Single replacements in a minibinder against a Christensenella helix-turn-helix protein

The starting design was a 92-residue minibinder that lay mainly with its second helix against the target, a DNA-binding helix-turn-helix protein from Christensenella. All structures and binding effects described here were computed, not measured, and may be mistaken.

Target sequence: MIHFSRYKSILHESGESNMAEFTHNDLRSAREARKIQRWRLANELGVSEDTVRRWEIGETQPTPDDVGNIERILDAPGLWHRWMLSNYESYRERYTDVPDAGHLAASVIRMKYEVEDLIPYFKKLERDAIDGHVDNDDLKREFPKESHEAIAAIQQLLDIMKSE

Starting design: SRIEELEREIAEAEKEMEHYERIYDGLLKKYFEWKADPGSLTPEELAQLNADLIFFAEKFYGAKHHVKLLRFELSEEREKKRKEEGEEGEEQ

Computed backbone of the complex, before any changes:
Amino acid sequence: MIHFSRYKSILHESGESNMAEFTHNDLRSAREARKIQRWRLANELGVSEDTVRRWEIGETQPTPDDVGNIERILDAPGLWHRWMLSNYESYRERYTDVPDAGHLAASVIRMKYEVEDLIPYFKKLERDAIDGHVDNDDLKREFPKESHEAIAAIQQLLDIMKSE
Amino acid sequence: SRIEELEREIAEAEKEMEHYERIYDGLLKKYFEWKADPGSLTPEELAQLNADLIFFAEKFYGAKHHVKLLRFELSEEREKKRKEEGEEGEEQ
Repeated sequence: MIHFSRYKSILHESGESNMAEFTHNDLRSAREARKIQRWRLANELGVSEDTVRRWEIGETQPTPDDVGNIERILDAPGLWHRWMLSNYESYRERYTDVPDAGHLAASVIRMKYEVEDLIPYFKKLERDAIDGHVDNDDLKREFPKESHEAIAAIQQLLDIMKSE
Repeated sequence: SRIEELEREIAEAEKEMEHYERIYDGLLKKYFEWKADPGSLTPEELAQLNADLIFFAEKFYGAKHHVKLLRFELSEEREKKRKEEGEEGEEQ
């Protein structure tokens, strides 16, 4: 069983040190990050667990179709694309992508959830606002905190958009 | 009790959130290292980093949101119990 600290170390190193073997480490890392056991992935793929193990240690290579199926089963967007970039020069020459969308997209996702955190408070605020005062102690403590988190997420996104 | 059940659910949800937080923080650190030194990653490595950031941002912030929904529910249950206890005290 791979310990979570080893998992974090594997992710940190996957981007730099093993270009020729990077894709087999990525296969193992992607599966482990999603908490899917090797036997289960093998079962979904219709191959032996040993076949998956040999892919993950670099002893054999999966086909492009195998990697596409792994990506789909693991819900690991980008895995197939990176496999193709690593193993196929014609694909690499045509489809090398240098997007900054990951940071922008992550900020949009953050903003979505931080704003959604406010929704449960709407009914309580409406009820208190009838009297012209926010009297509920939990509301006075928690809503400003959640609001500041949402404002920070919105401001982060606006700052990214401004720098474009 | 419902309070005890929610407390157990929150503990489990926080562990899941913390798992995704560690992954997401590592990826975000890598992203800022790349911005400071664009040669630190190949184009292939950058493509994978961007894809992973999207995936794990969804996992982390979604788990964080889930924890906050559970904590809001717990707060509602505790307020209900305090209100019930105050009403019993007034009737005595």

Binder I54, A57 and Y61 rested along the target helix bearing A105, A106, I109, R110 and Y113, with Y24 and Y31 of the first helix nearby. Binder E58, K64 and K68 formed salt bridges, and F72 lay against target P120, Y121 and K124. Each step was compared with the baseline, the best design up to that point.

The first step, P43->K, ranked about the same as the starting design. Neither side chain at this second-helix position touched the target consistently, and although the pose shifted, the replacement was not kept.

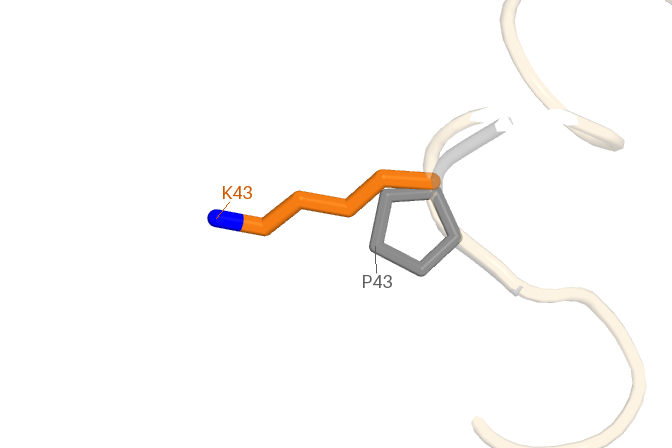
P43->K, with the old side chain in gray and the new in orange; target residues, blue in these close-ups, are too distant to appear. Here and below, any dashes link polar atoms that lie close in one sampled model; the text counts only contacts that most of the models share.

I54->W also left the ranking essentially unchanged. Isoleucine had packed against target A105, and tryptophan reached I109 as well, in a shifted pose. The larger ring apparently fitted without offering an advantage.

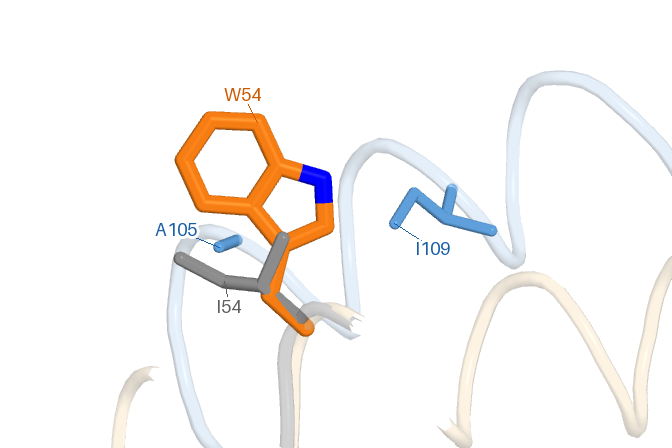
I54->W beside target A105 and I109.

K59->L ranked better and became the baseline. The lysine, in the second helix, had no stable partner, whereas leucine packed against target S29. The pose shifted, bringing binder Y31 against target D100, and binder Q48 and L49 against target Y7. The gain may have come from this reseating as much as from the leucine's own contact.

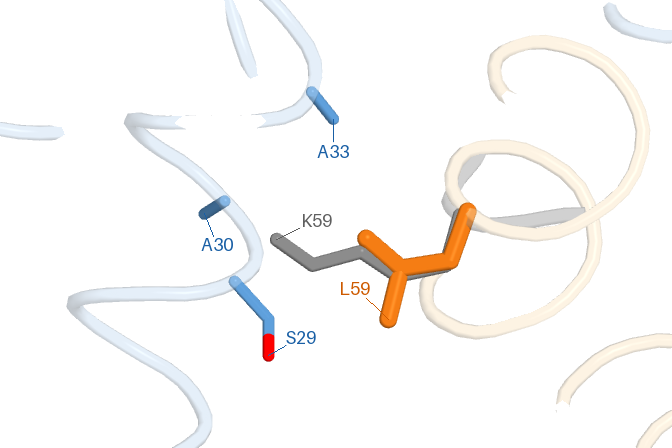
K59->L with target S29, A30 and A33.

With F72->L, the ranking held level. Leucine still covered target P120 and Y121 but no longer reached K124, which also lost its salt bridge to binder E79, while binder K68 gained one to target E114. A smaller hydrophobic side chain seemed sufficient, though phenylalanine stayed.

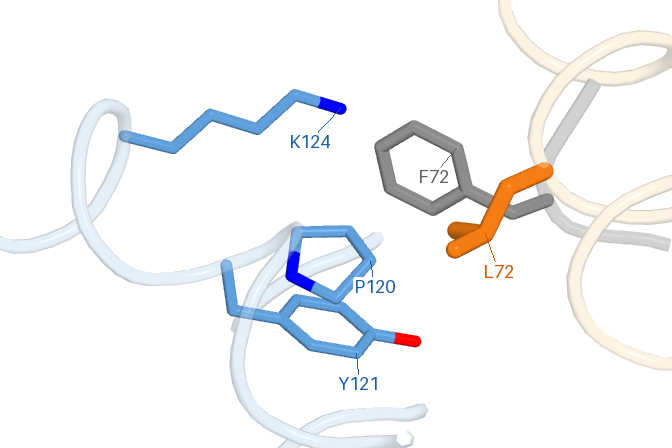
F72->L with target P120, Y121 and K124.

Q92->R made no appreciable difference. The binder's last residue sat in a loop, without lasting target contact as either glutamine or arginine.

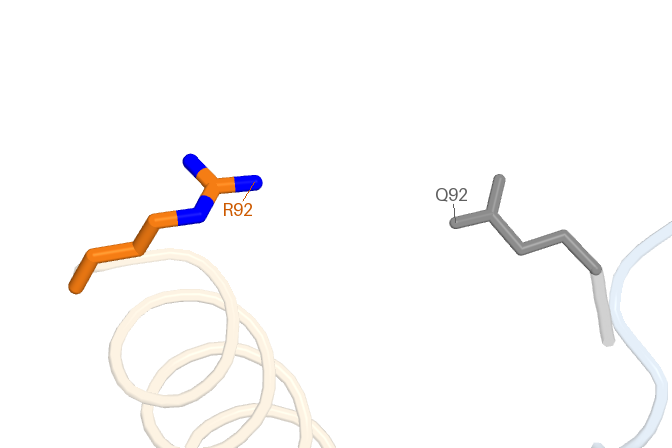
Q92->R, with no target residue near enough to draw.

E58->I ranked far worse. Glutamate had formed salt bridges with target R34 and K112, hydrogen-bonded to Y113 and packed against I109. The variant could not be placed on the target with confidence, so its contacts were unknown. Isoleucine can neither pair with charges nor accept a side-chain hydrogen bond, which probably explains the loss.

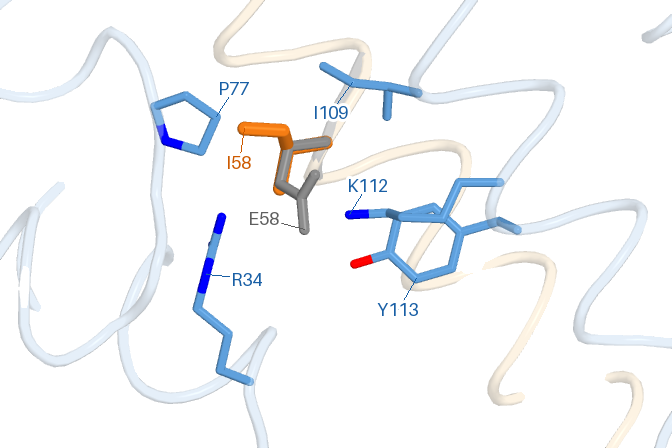
E58->I laid onto the earlier pose, among target R34, P77, I109, K112 and Y113.

G62->K ranked alongside the baseline and was set aside. Glycine had only grazed target Y113, while lysine lay against A33, R34 and Y113. The added packing brought no benefit, perhaps because it placed a positive charge near an arginine.

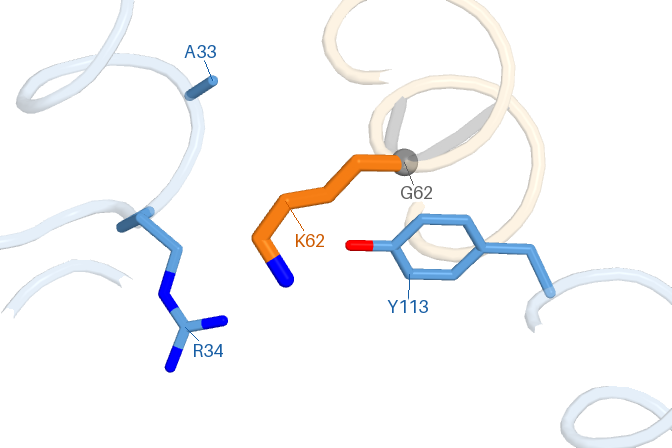
G62->K with target A33, R34 and Y113.

The ranking was likewise unmoved by E91->P. Neither glutamate nor proline in the binder's terminal loop engaged the target steadily.

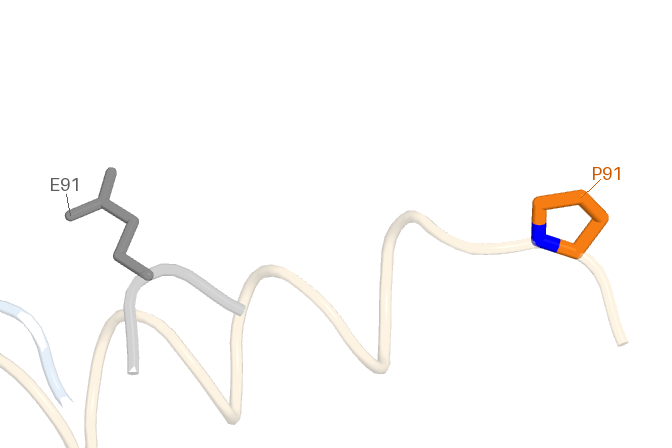
E91->P, with no target residue within drawing range.

F55->E ranked about even with the baseline. Phenylalanine had packed against target D26, L79 and R82, whereas glutamate found no regular partner. As the pose shifted, binder Q48 and L49 left target Y7, and binder A51 left target R82. In exchange, binder W34 and P38 hydrogen-bonded to target Y95 and H81, respectively, and binder D37 paired with target R82. These changes may have offset each other, and phenylalanine was retained.

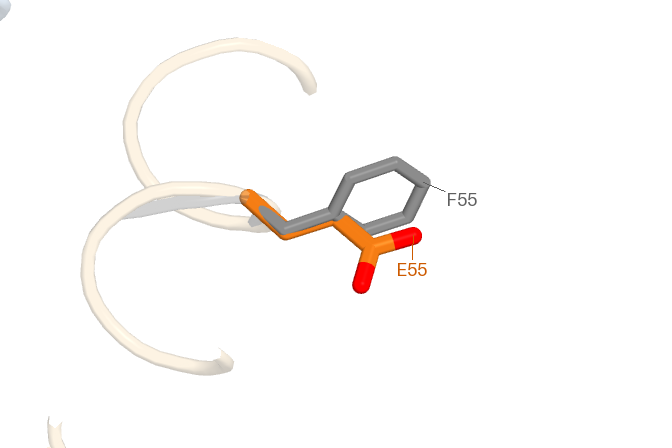
F55->E, with no target residue close enough to show.

For A57->E, the ranking was far worse. Alanine had sat against target A106 and I109, and with glutamate no reliable binding arrangement emerged. A longer, charged side chain probably could not fit this close, nonpolar junction between helices.

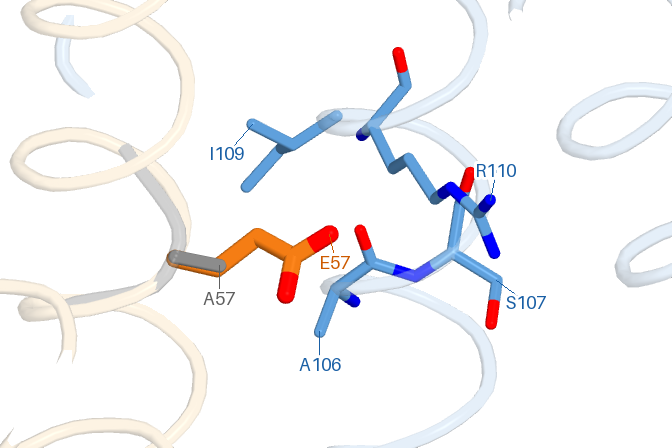
A57->E laid onto the earlier pose, with target A106, S107, I109 and R110.

K64->R ranked no better or worse. Lysine had formed salt bridges with target E114 and E149. Arginine kept only the E114 pairing and approached the like charge of target R110, while binder K68 also paired with E114. Either basic residue appeared adequate, and lysine remained.

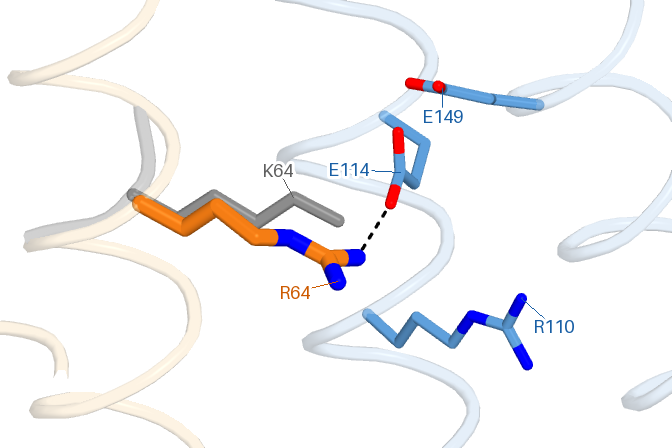
K64->R with target R110, E114 and E149.

Q48->M ranked better and joined L59 in the baseline. Glutamine, early in the second helix, had touched target Y7; methionine kept that contact and extended to L85 and S86. Its flexible, nonpolar side chain plausibly suited the aromatic and aliphatic surface better than an amide did. The gain came despite binder K64 losing its salt bridge to target E149.

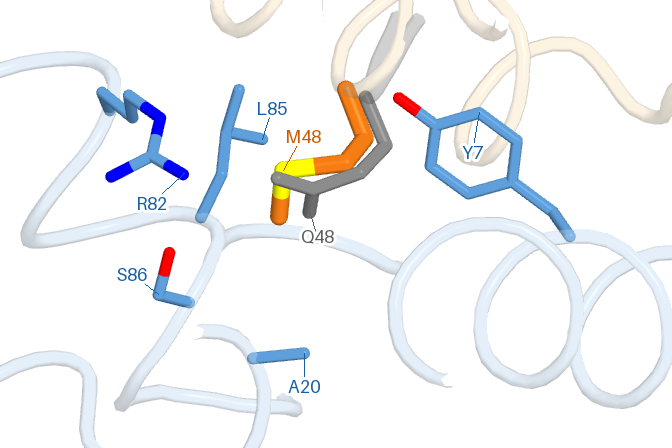
Q48->M with target Y7, A20, R82, L85 and S86.

N50->V ranked far worse than this baseline. Asparagine had hydrogen-bonded to the target backbone at P99 and G102, where a loop enters a helix. Valine still touched G102 but could not supply those bonds, probably leaving backbone groups covered yet unpaired. A new hydrogen bond from binder H19 to target E16 did not compensate.

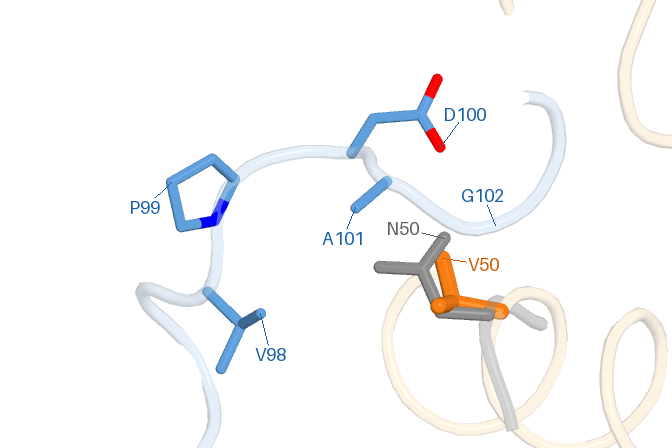
N50->V beside target V98, P99, D100, A101 and G102.

Y61->F produced no real change in rank. Both rings packed against target R110 and Y113, suggesting that the hydroxyl contributed little. Tyrosine stayed in place.

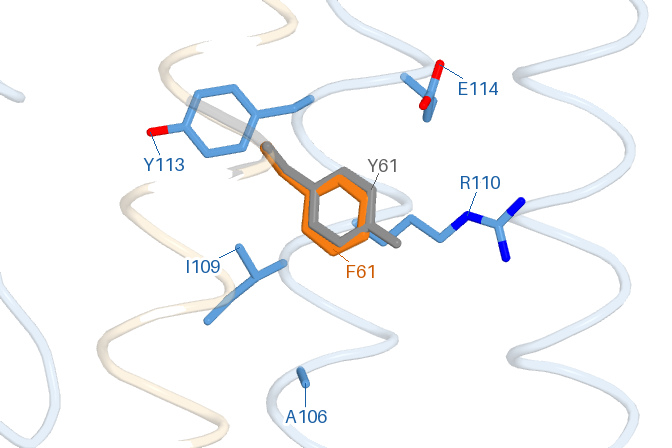
Y61->F with target A106, I109, R110, Y113 and E114.

With Y31->E, the design ranked far worse. This first-helix tyrosine had hydrogen-bonded to target D100 and packed against D100 and H103. Glutamate touched and hydrogen-bonded to H103 but lost D100. Binder F32, K35 and L46 also lost their contacts with target H103, D100 and V98, respectively, although binder I54 gained target P77. Exchanging a ring and hydrogen-bond donor for a negative charge near an aspartate likely loosened the whole patch.

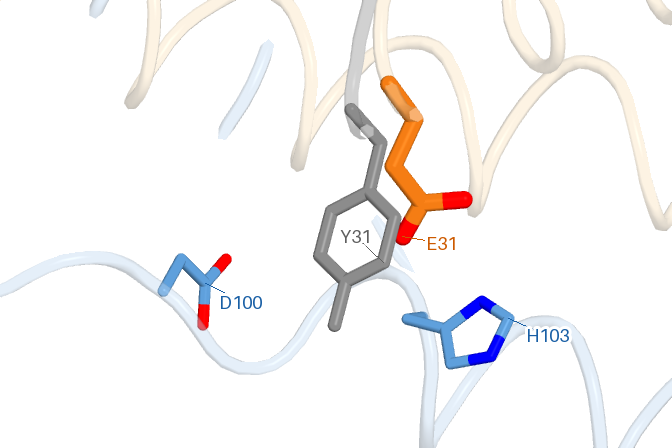
Y31->E with target D100 and H103.

Y61->D ranked worse. Aspartate still touched target R110 and Y113 and added a salt bridge to R110, but it lay near the like charge of E114. Contacts moved elsewhere too: binder E16 paired with target K35, while binder K30 left target I10 and binder L46 and A47 left target V98. Since phenylalanine had been tolerated, the lost ring, the repulsion or both were the likely cause.

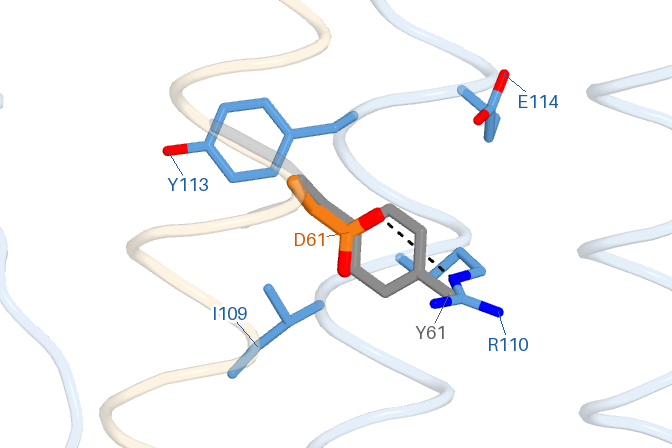
Y61->D with target I109, R110, Y113 and E114.

K64->R, repeated on the baseline containing M48, again ranked about the same. Arginine preserved the lysine's salt bridge to target E114 and once more came near target R110. It was not adopted.

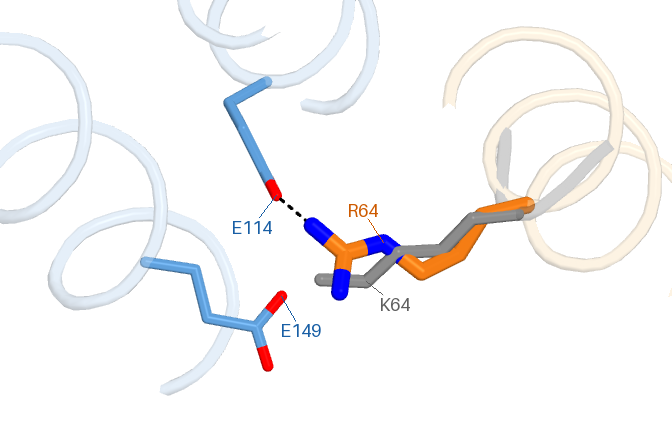
K64->R with target E114 and E149.

L53->Y ranked worse. Leucine had packed against target G102; tyrosine also reached H103 and A106 and hydrogen-bonded to H103. However, binder Y24 lost target A106 and binder F32 lost target H103. The bulkier ring seemed to displace its first-helix neighbors, and gains elsewhere, including binder I54 against target G102, did not make up for it.

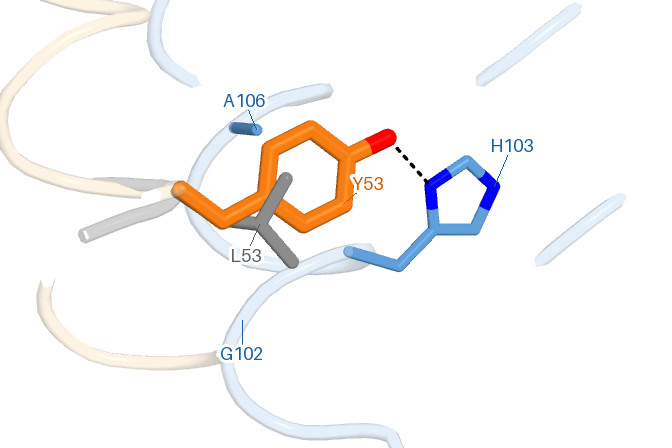
L53->Y with target G102, H103 and A106.

The best design overall carried Q48->M/K59->L. It ranked far better than the start, and its interface was predicted with confidence.

Final design: SRIEELEREIAEAEKEMEHYERIYDGLLKKYFEWKADPGSLTPEELAMLNADLIFFAELFYGAKHHVKLLRFELSEEREKKRKEEGEEGEEQ

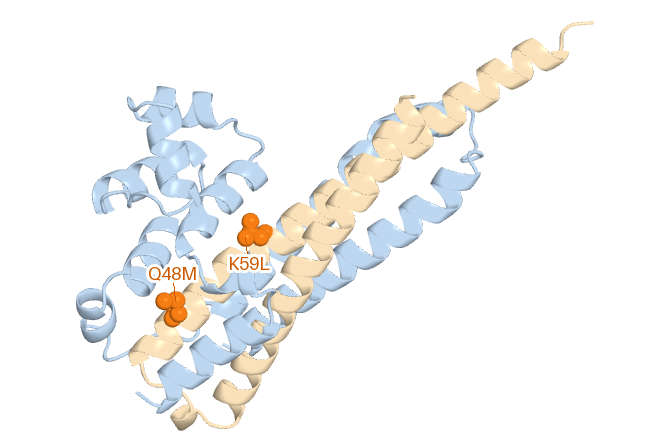
The final complex, with the target in pale blue, the binder in pale orange and the replaced side chains as orange spheres.

For this target, the predictions favored a binder with a closely fitted second helix and precise polar partners. The most sensitive binder positions called for a small side chain at 57 against target A106 and I109, glutamate at 58 for target R34, K112 and Y113, asparagine at 50 for the target backbone at P99 and G102, and tyrosine at 31 beside target D100 and H103. An aromatic ring suited binder position 61, and either lysine or arginine served at 64 opposite target E114. The gains came from nonpolar side chains: methionine at binder position 48 against target Y7, L85 and S86, and leucine at 59 against target S29.

The predictions disfavored acidic residues at binder positions 31, 57 and 61, nonpolar replacements for the polar anchors at 50 and 58, and a bulky ring at 53. Extra contacts alone, as at binder positions 54 and 62, did not improve predicted binding, nor did changes to the terminal loop.